# Designing a minibinder against a bacterial cell division inhibitor

The target is a bacterial cell division inhibitor.

Target sequence: MTRTVELTTWLDAPPEAVWDHAQTSALLRHVAAPLIRFVPCGGRFPRRWTPGEYRAWMFVFGILPIGWQVIGIEFPTSPPTAHVLRDNGHSPFVRRWDHWVEIAPGDGCTRYTDRVHIDAGMLTPLVAGFARLFYAHRQKRWRALAKNGFHALRK

Starting minibinder: MLLKIIKFFLDLAKNDDGYKVRIYDDDDYENYEERMEEYFKNYDDDGFAPPNAEDVSGKISVKEALIGLAIILILMFLFKYFPELYFKIFFR

Predicted starting complex, target first:
């Protein structure tokens, strides 16, 4: 049993600015906080993502350790009118967390879509529920960042 | 800390209709990467989701927020009082 969770929002910033920030590890830390804190298992995350696998410990609200996740960064071929980023991920409980980000122009701003394909066996409905919460939270923080010109990331 | 967690879930349940949500069963997993590549190759306004996919409310309901909060409280309890079981579950 597998499920796809799709969330689309509209960001008050140009698509190129959204795409520029989407490619940074600082963006991930900001939009996941405070729900999930990612701690690299070794070394540091790169400032800008390059293709590769990044293993990280996950802490819910910074205090509850829930194991590790692989963040599998890829840059699939994008259409001329959109930018695409893939996190082809997994963890011990989630056999597949295949997350695709679509960044496209829309309504004078940016249409931003998170899609995640989830395979966690019998846990798939629960993990999909978490994904809905997680990406709703991330997109709320994305909207706040975009409205403020991404100023919060310059610290 | 508990108040910050409660506030987090209450904030999720508040007026946040700035997104559109679709959730659907997708048992054709073997083709997911190919389907996504084809979607972006033939990129148009029809979207990726199947035509019969259910649109769900963009808002996180109070019920959903309370369930999320309850799960976190259960995990905090297990972590505090049954740490060996907790670590066996998550770090086996």
């Amino acid at each position: 049993m597998t499920r796809t969770v799709e969330l689309t929002t509209w960001l008050d910033a140009p698509p190129e600015a959204v795409w520029d920030h989407a490619q940074t590890s600082a963006l991930l830390r900001h939009v996941a906080a405070p729900l999930i804190r990612f701690v690299p298992c070794g070394g540091r995350f790169p400032r800008r993502w390059t293709p590769g696998e990044y293993r990280a410990w996950m802490f819910v609200f910074g205090i509850l350790p829930i194991g590790w996740q692989v963040i599998g960064i890829e840059f699939p071929t994008s259409p001329p009118t959109a930018h695409v980023l893939r996190d082809n991920g997994h963890s011990p409980f989630v056999r597949r967390w295949d997350h695709w980000v679509e960044i496209a122009p829309g309504d004078g701003c940016t249409r931003y879509t998170d899609r995640v394909h989830i395979d966690a066996g019998m846990l798939t409905p629960l993990v999909a529920g978490f994904a809905r919460l997680f990406y709703a939270h991330r997109q709320k923080r994305w909207r706040a960042l975009a409205k403020n010109g991404f100023h919060a990331l310059r610290k | 800390m508990l108040l910050k967690i409660i506030k987090f879930f209450l904030d999720l349940a508040k007026n946040d209709d700035g997104y559109k949500v679709r959730i659907y069963d997708d048992d054709d997993y073997e083709n997911y990467e190919e389907r996504m590549e084809e979607y972006f190759k033939n990129y148009d306004d029809d979207g990726f989701a199947p035509p019969n996919a259910e649109d769900v409310s963009g808002k996180i309901s109070v019920k959903e927020a309370l369930i999320g909060l309850a799960i976190i409280l259960i995990l905090m309890f297990l972590f505090k009082y049954f740490p060996e079981l907790y670590f066996k579950i998550f770090f086996r």

Every structure and every effect on binding described here comes from computation, not from experiment.

## A49H + Y86L

With A49H + Y86L, is predicted binding tightened or loosened?

Seemingly neither, so the starting design remains the running best. In helix 4, binder Y86 rests against target P65 and hydrogen bonds to its backbone, while leucine makes no lasting contact. Binder loop residue A49 only grazes target E6, and histidine finds no steady partner. The tyrosine's contacts may be dispensable, although compensation cannot be excluded.

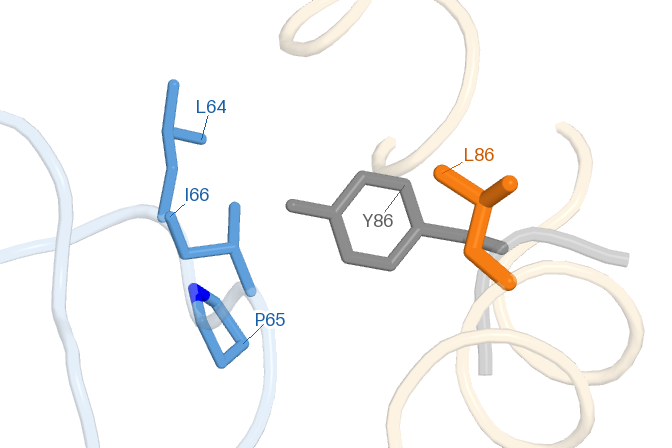
Binder Y86L beside target L64, P65 and I66, with the old side chain gray, the new one orange and target residues blue. Here and below, any dashes link polar atoms that lie close in one sampled model; the text goes by what most predictions agree on, which may be fewer bonds.

## R22K + Y32F

How would you characterise the binding outcome of R22K + Y32F?

Predicted binding improves, and this variant becomes the running best. In the binder's strand, K22 keeps the backbone pairing that arginine has with target E6. In helix 2, binder F32 lies against target D98, W100 and H117, just as tyrosine does. Dropping a hydroxyl with no evident target partner may suit that patch, but the nearly identical contacts do not explain the gain or single out either swap.

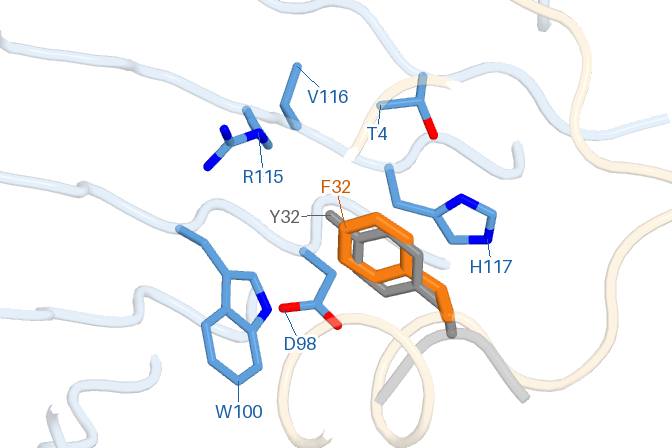
Binder Y32F near target D98, W100 and H117.

## I23Y + Y39R

Is I23Y + Y39R tolerated without loss of affinity?

No, predicted affinity falls, and the running best stands. At binder strand position 23, tyrosine keeps target V5 but trades contact with target R3 for R132. In helix 2, binder Y39 hydrogen bonds to target E102 and packs against it and R115. Arginine forms a salt bridge with E102 but brings positive charge close to target R111 and R115, and that repulsion may offset the attraction.

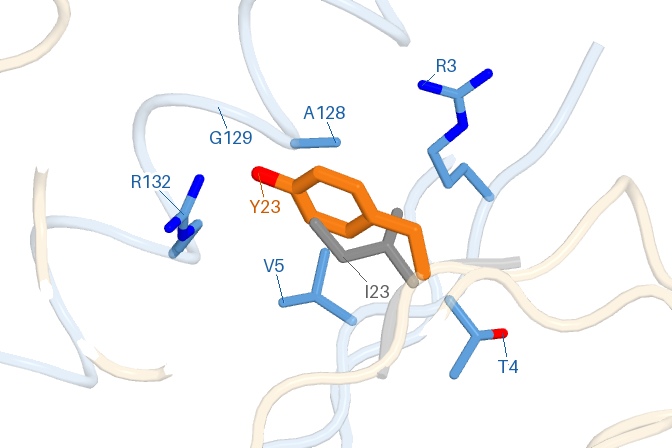
Binder I23Y near target R3, V5 and R132.

## D16Y + Y86L

Does D16Y + Y86L tighten or loosen predicted binding?

It appears to loosen it, so neither swap is kept. Binder loop residue D16 forms a salt bridge with target R143, which neutral tyrosine gives up to lean on target K140. Binder L86 again loses the tyrosine's hold around target P65. Since Y86L appears earlier in a neutral variant, the missing salt bridge is the likelier cause, though it is not tested alone.

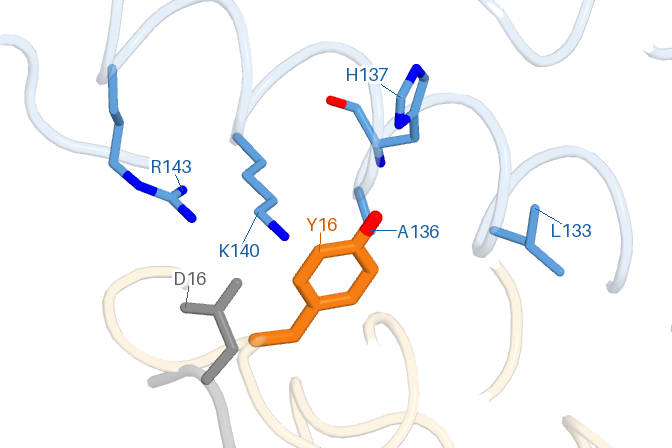
Binder D16Y near target K140 and R143.

## M36P + Y39W

What is the binding outcome of M36P + Y39W?

Binding is predicted to be impaired, and the variant is set aside. Both swaps lie in binder helix 2. M36 reaches across target W100 and R115, whereas proline only skims target T77 and W100 and may distort the helix. Binder W39 still meets target R115 but loses the hydrogen bond and packing with E102. Either change could be responsible.

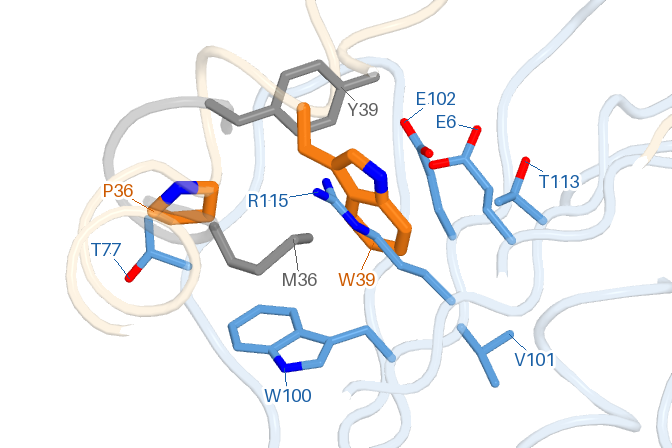
Binder Y39W and M36P near target W100, E102 and R115.

## K22R + I23Y + Y39R

Can K22R + I23Y + Y39R be made without losing affinity?

No, modelled affinity drops, and the running best is unchanged. Binder R22 adds packing and a salt bridge with target E6 to its backbone pairing. However, binder Y23 again shifts from target R3 to R132, and binder R39 again bridges to target E102 while approaching R111 and R115. Restoring arginine at 22 does not rescue that pair.

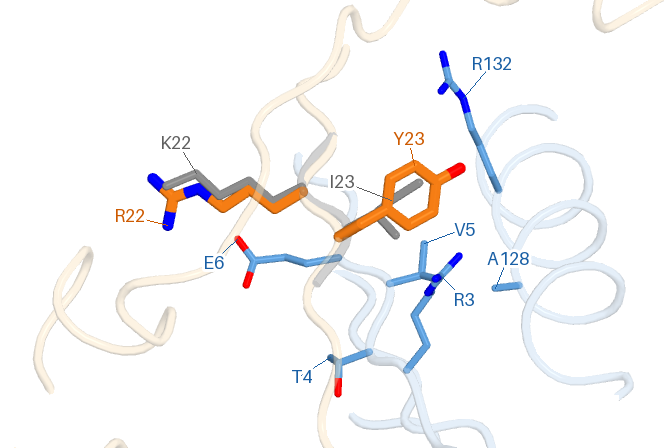
Binder I23Y and K22R near target R3, V5, E6 and R132.

## Y43E + F90Q

With Y43E + F90Q, is predicted binding tightened or loosened?

Loosened, by the look of it, so the swaps are dropped. Binder loop residue Y43 nestles against target P79, A82 and E102 and hydrogen bonds to E102 and R111. Glutamate merely brushes P79. In helix 4, binder Q90 keeps the phenylalanine's contacts with target I66 and F93 and adds a hydrogen bond to the P65 backbone. Losing the tyrosine plausibly costs more, although glutamine may also suit its oily neighbours poorly.

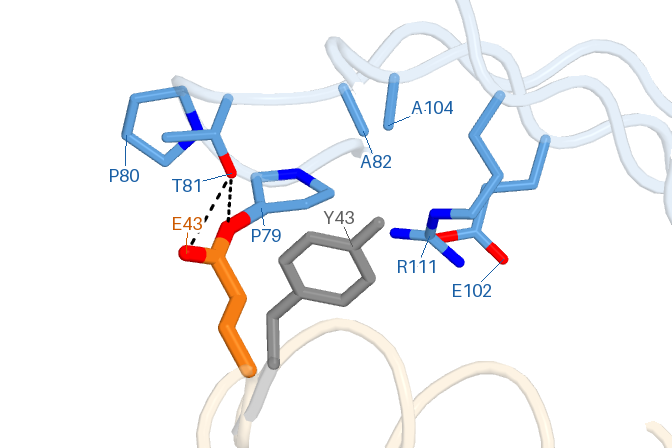
Binder Y43E near target P79, A82, E102 and R111.

## I72W + Y86V

How does binding fare with I72W + Y86V?

It is predicted to be severely impaired, and the running best stays. In helix 3, binder I72 touches target F61, and tryptophan extends that contact to V60. Binder V86 loses the tyrosine's contacts with target L64 and P65. The bulky tryptophan may fit awkwardly, or valine may weaken helix 4, but the contacts alone do not account for so large a drop.

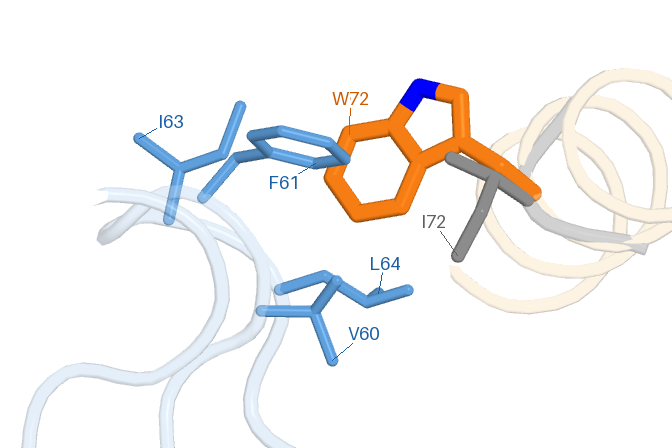
Binder I72W near target V60 and F61.

## D25H + E33N

Is D25H + E33N tolerated without loss of affinity?

Yes, predicted affinity is about unchanged, though the variant is not adopted. Binder strand residue D25 trades its salt bridge with target R3 for histidine's hydrogen bond and packing. In helix 2, binder N33 replaces a salt bridge to target R86 with a hydrogen bond and removes a negative charge near target E74. Neutral polar partners may be enough for these arginines.

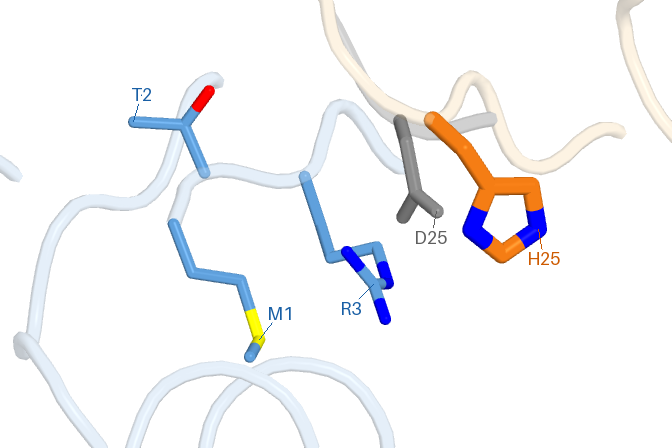
Binder D25H near target T2 and R3.

## F40S + L75A + F90Q

Does F40S + L75A + F90Q tighten or loosen predicted binding?

It seems to loosen it, and nothing is carried forward. In helix 2, binder F40 sits among target P79, V84, W100 and E102, while serine only hydrogen bonds to the target T77 backbone. In helix 3, binder A75 scarcely reaches target L64, which leucine packs against. Binder Q90 retains target I66 and F93 and bonds to the I66 backbone. Lost hydrophobic packing is a reasonable explanation, with no single swap isolated.

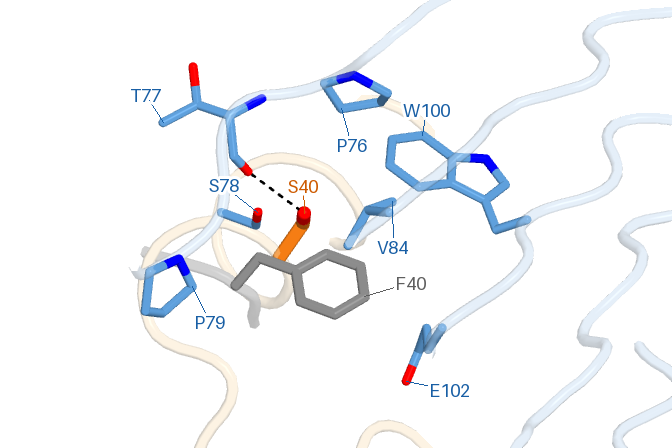
Binder F40S near target T77, P79, V84 and W100.

## G18K + Y39W + F48Y

How would you describe the binding outcome of G18K + Y39W + F48Y?

Predicted binding weakens, so the running best holds. The backbone of binder loop residue G18 hydrogen bonds to target T9 and R143. Lysine keeps the T9 bond but only packs against the like-charged R143. Binder W39 touches target E102 without tyrosine's hydrogen bond. In a binder loop, Y48 gives up phenylalanine's contact with target R115 and just grazes E6. Each swap loses something, so the cost may be shared.

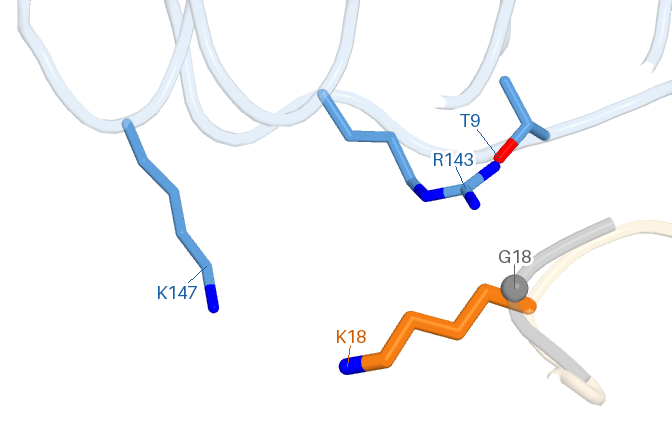
Binder G18K near target T9 and R143.

## G18D + K22E + I60L

Is affinity preserved with G18D + K22E + I60L?

No, it is expected to fall, and the variant is discarded. Binder D18 loses the backbone bond to target R143 despite its complementary charge. Lysine loses it too, suggesting that this loop needs glycine's flexibility. Binder E22 keeps its strand pairing but puts negative charge beside target E6. Binder loop residue I60 packs against target R132, whereas leucine only skims R132 and L133.

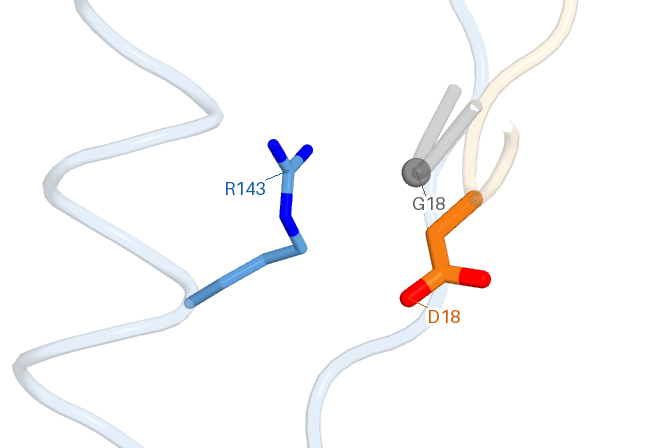
Binder G18D near target R143.

## K22R + G58S + I72V

With K22R + G58S + I72V, is predicted binding tightened or loosened?

Tightened, by the look of it, and this becomes the running best, with F32 retained. Binder R22 keeps the backbone pairing with target E6. In a binder loop, S58 lightly touches target R132, where glycine has no steady contact. The smaller binder V72 still meets target F61, and nearby binder M76 regains target L64. These subtle shifts do not reveal which swap helps.

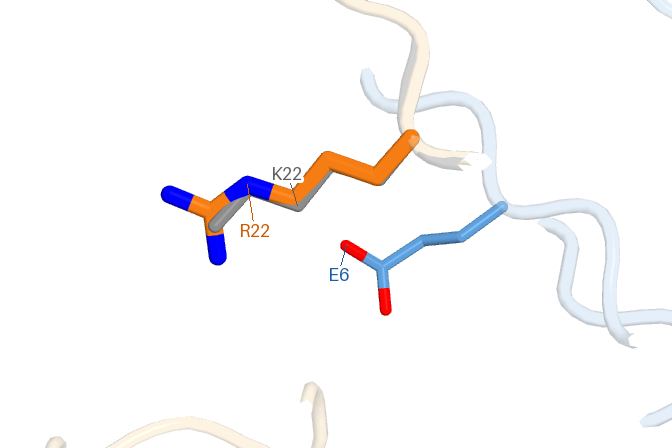
Binder K22R near target E6.

## F32I + Y39I

What is the binding outcome of F32I + Y39I?

Predicted binding is essentially unchanged, so the running best is kept. Binder I32 stays on target W100 and H117 and exchanges D98 for R96. Binder I39 gives up target E102, hydrogen bond included, and packs against R115. Neither helix 2 position seems to require a ring, and losing the E102 hydrogen bond is probably not enough to explain the earlier results with Y39W.

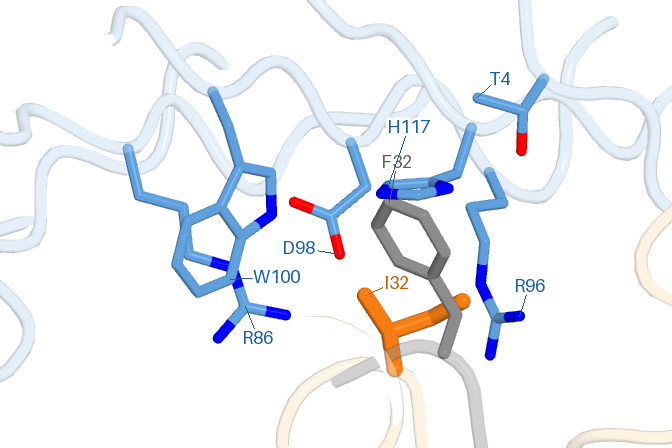
Binder F32I near target R96, D98, W100 and H117.

## M36Y + V72I

Is M36Y + V72I tolerated without loss of affinity?

Yes, modelled affinity is about the same, and the running best remains. Binder Y36 keeps methionine's contact with target W100, packs against H117 and hydrogen bonds to R115 and H117. Binder I72 meets target F61 as valine does. Position 36 seems to have room for a ring, although the added bonds bring this variant no net gain.

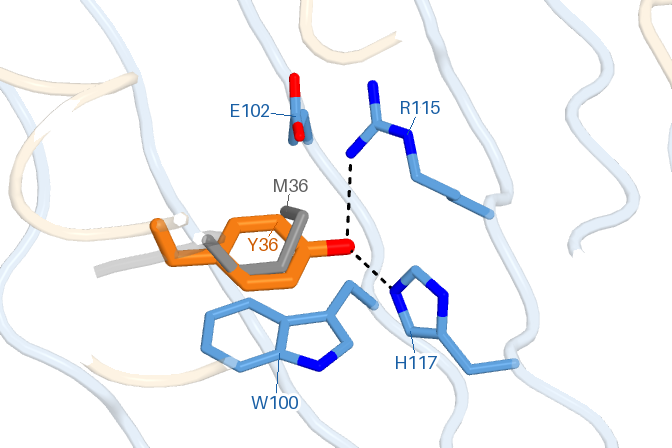
Binder M36Y near target W100, R115 and H117.

## I5A + Y24N + M36I

Does I5A + Y24N + M36I tighten or loosen predicted binding?

It appears to loosen it greatly, so the swaps are not kept. Binder strand residue Y24 pairs with the target T4 backbone, packs against T4 and hydrogen bonds to target E6. Asparagine retains only the backbone pairing. In helix 1, binder A5 still touches target F61, and binder I36 keeps target W100 and R115. The clearest loss is at 24, but the smaller alanine and branched isoleucine may contribute.

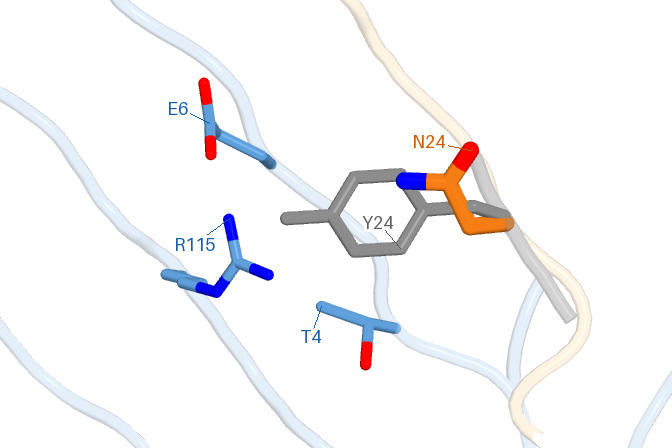
Binder Y24N near target T4 and E6.

## M1V + Y24N + Y29Q

How does binding fare with M1V + Y24N + Y29Q?

It is predicted to be impaired, leaving the running best in place. At the binder's N-terminus, valine scarcely reaches target I63, which methionine packs against. Binder N24 again keeps only its backbone pairing with target T4. In helix 2, binder Y29 lies against target R96 and H117, whereas glutamine just brushes T2 and H117. The repeated decline with Y24N suggests that this tyrosine matters, without isolating it.

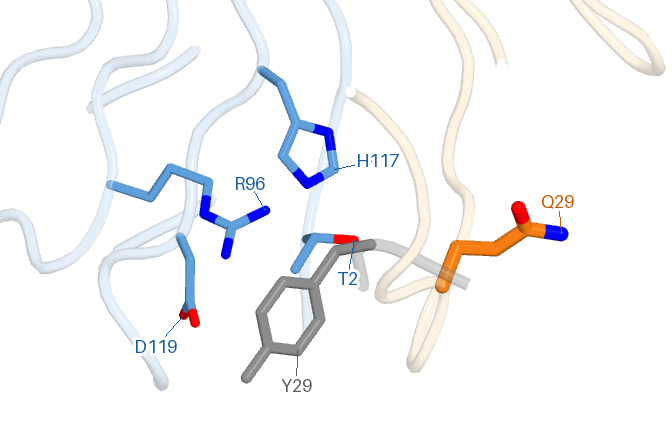
Binder Y29Q near target T2, R96 and H117.

## F32Y + S58G + G68P

Is F32Y + S58G + G68P tolerated without loss of affinity?

No, predicted affinity is lost, and the variant is not adopted. Binder Y32 keeps target D98, W100 and H117, and binder G58 grazes target R132 as serine does. Binder P68 gains a contact with target L133 that glycine lacks, but proline may strain helix 3. The other swaps undo changes from improved variants, so any of the three could be responsible.

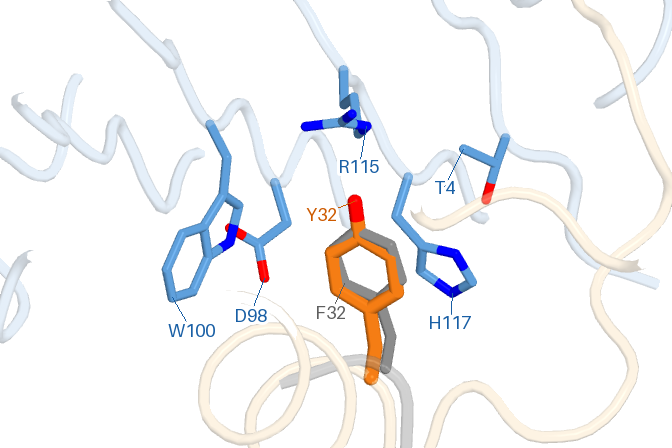
Binder F32Y near target D98, W100 and H117.

## The overall best design

The best design comes from K22R + G58S + I72V. With position 22 back to arginine, it differs from the start by Y32F + G58S + I72V. It is predicted to bind far better than the starting design, and its interface is modelled with confidence.

Final sequence: MLLKIIKFFLDLAKNDDGYKVRIYDDDDYENFEERMEEYFKNYDDDGFAPPNAEDVSSKISVKEALIGLAIVLILMFLFKYFPELYFKIFFR

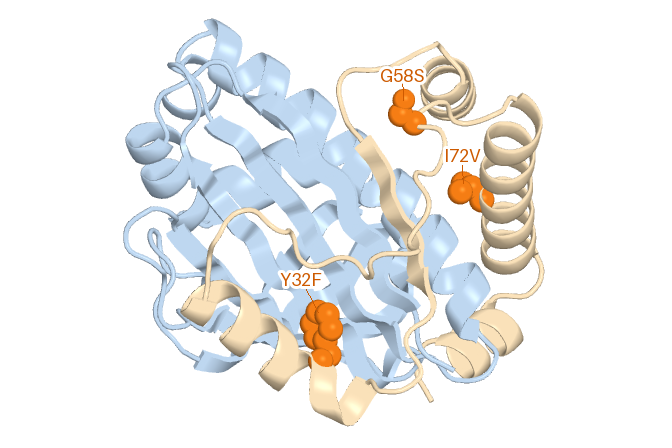
The final complex, with the target pale blue, the binder pale orange and side chains that differ from the start as orange spheres.

## What this target wants from a binder

Because the swaps come in groups, preferences at single positions are inferences. The predictions favor a binder strand, residues 20 to 25, paired with target T4, E6 and T8. They favor arginine or lysine at binder 22, isoleucine at 23 and tyrosine at 24. In the preceding binder loop, they favor acidic D16 and flexible G18 facing target R143.

Over the target sheet around W100, E102 and H117, the predictions favor sizeable hydrophobic or aromatic side chains: binder Y29, F32, M36, Y39, F40 and Y43. Isoleucine appears acceptable at binder 32 and 39, as does tyrosine at 36. Binder 25 and 33 seem to accept neutral polar residues in place of acids.

Target F61 and the stretch from I63 to I66 are best matched in these models by hydrophobic residues, including binder I5, F8, F9, F90 and F91, with valine or isoleucine at 72. Near target R132, the best design has binder S58, I60 and a salt bridge from E64.

The predictions argue against proline in binder helices 2 and 3, arginine or tryptophan at binder 39, tryptophan at 72, an acid facing target E6, and small or polar replacements for binder Y24, F40 and Y43.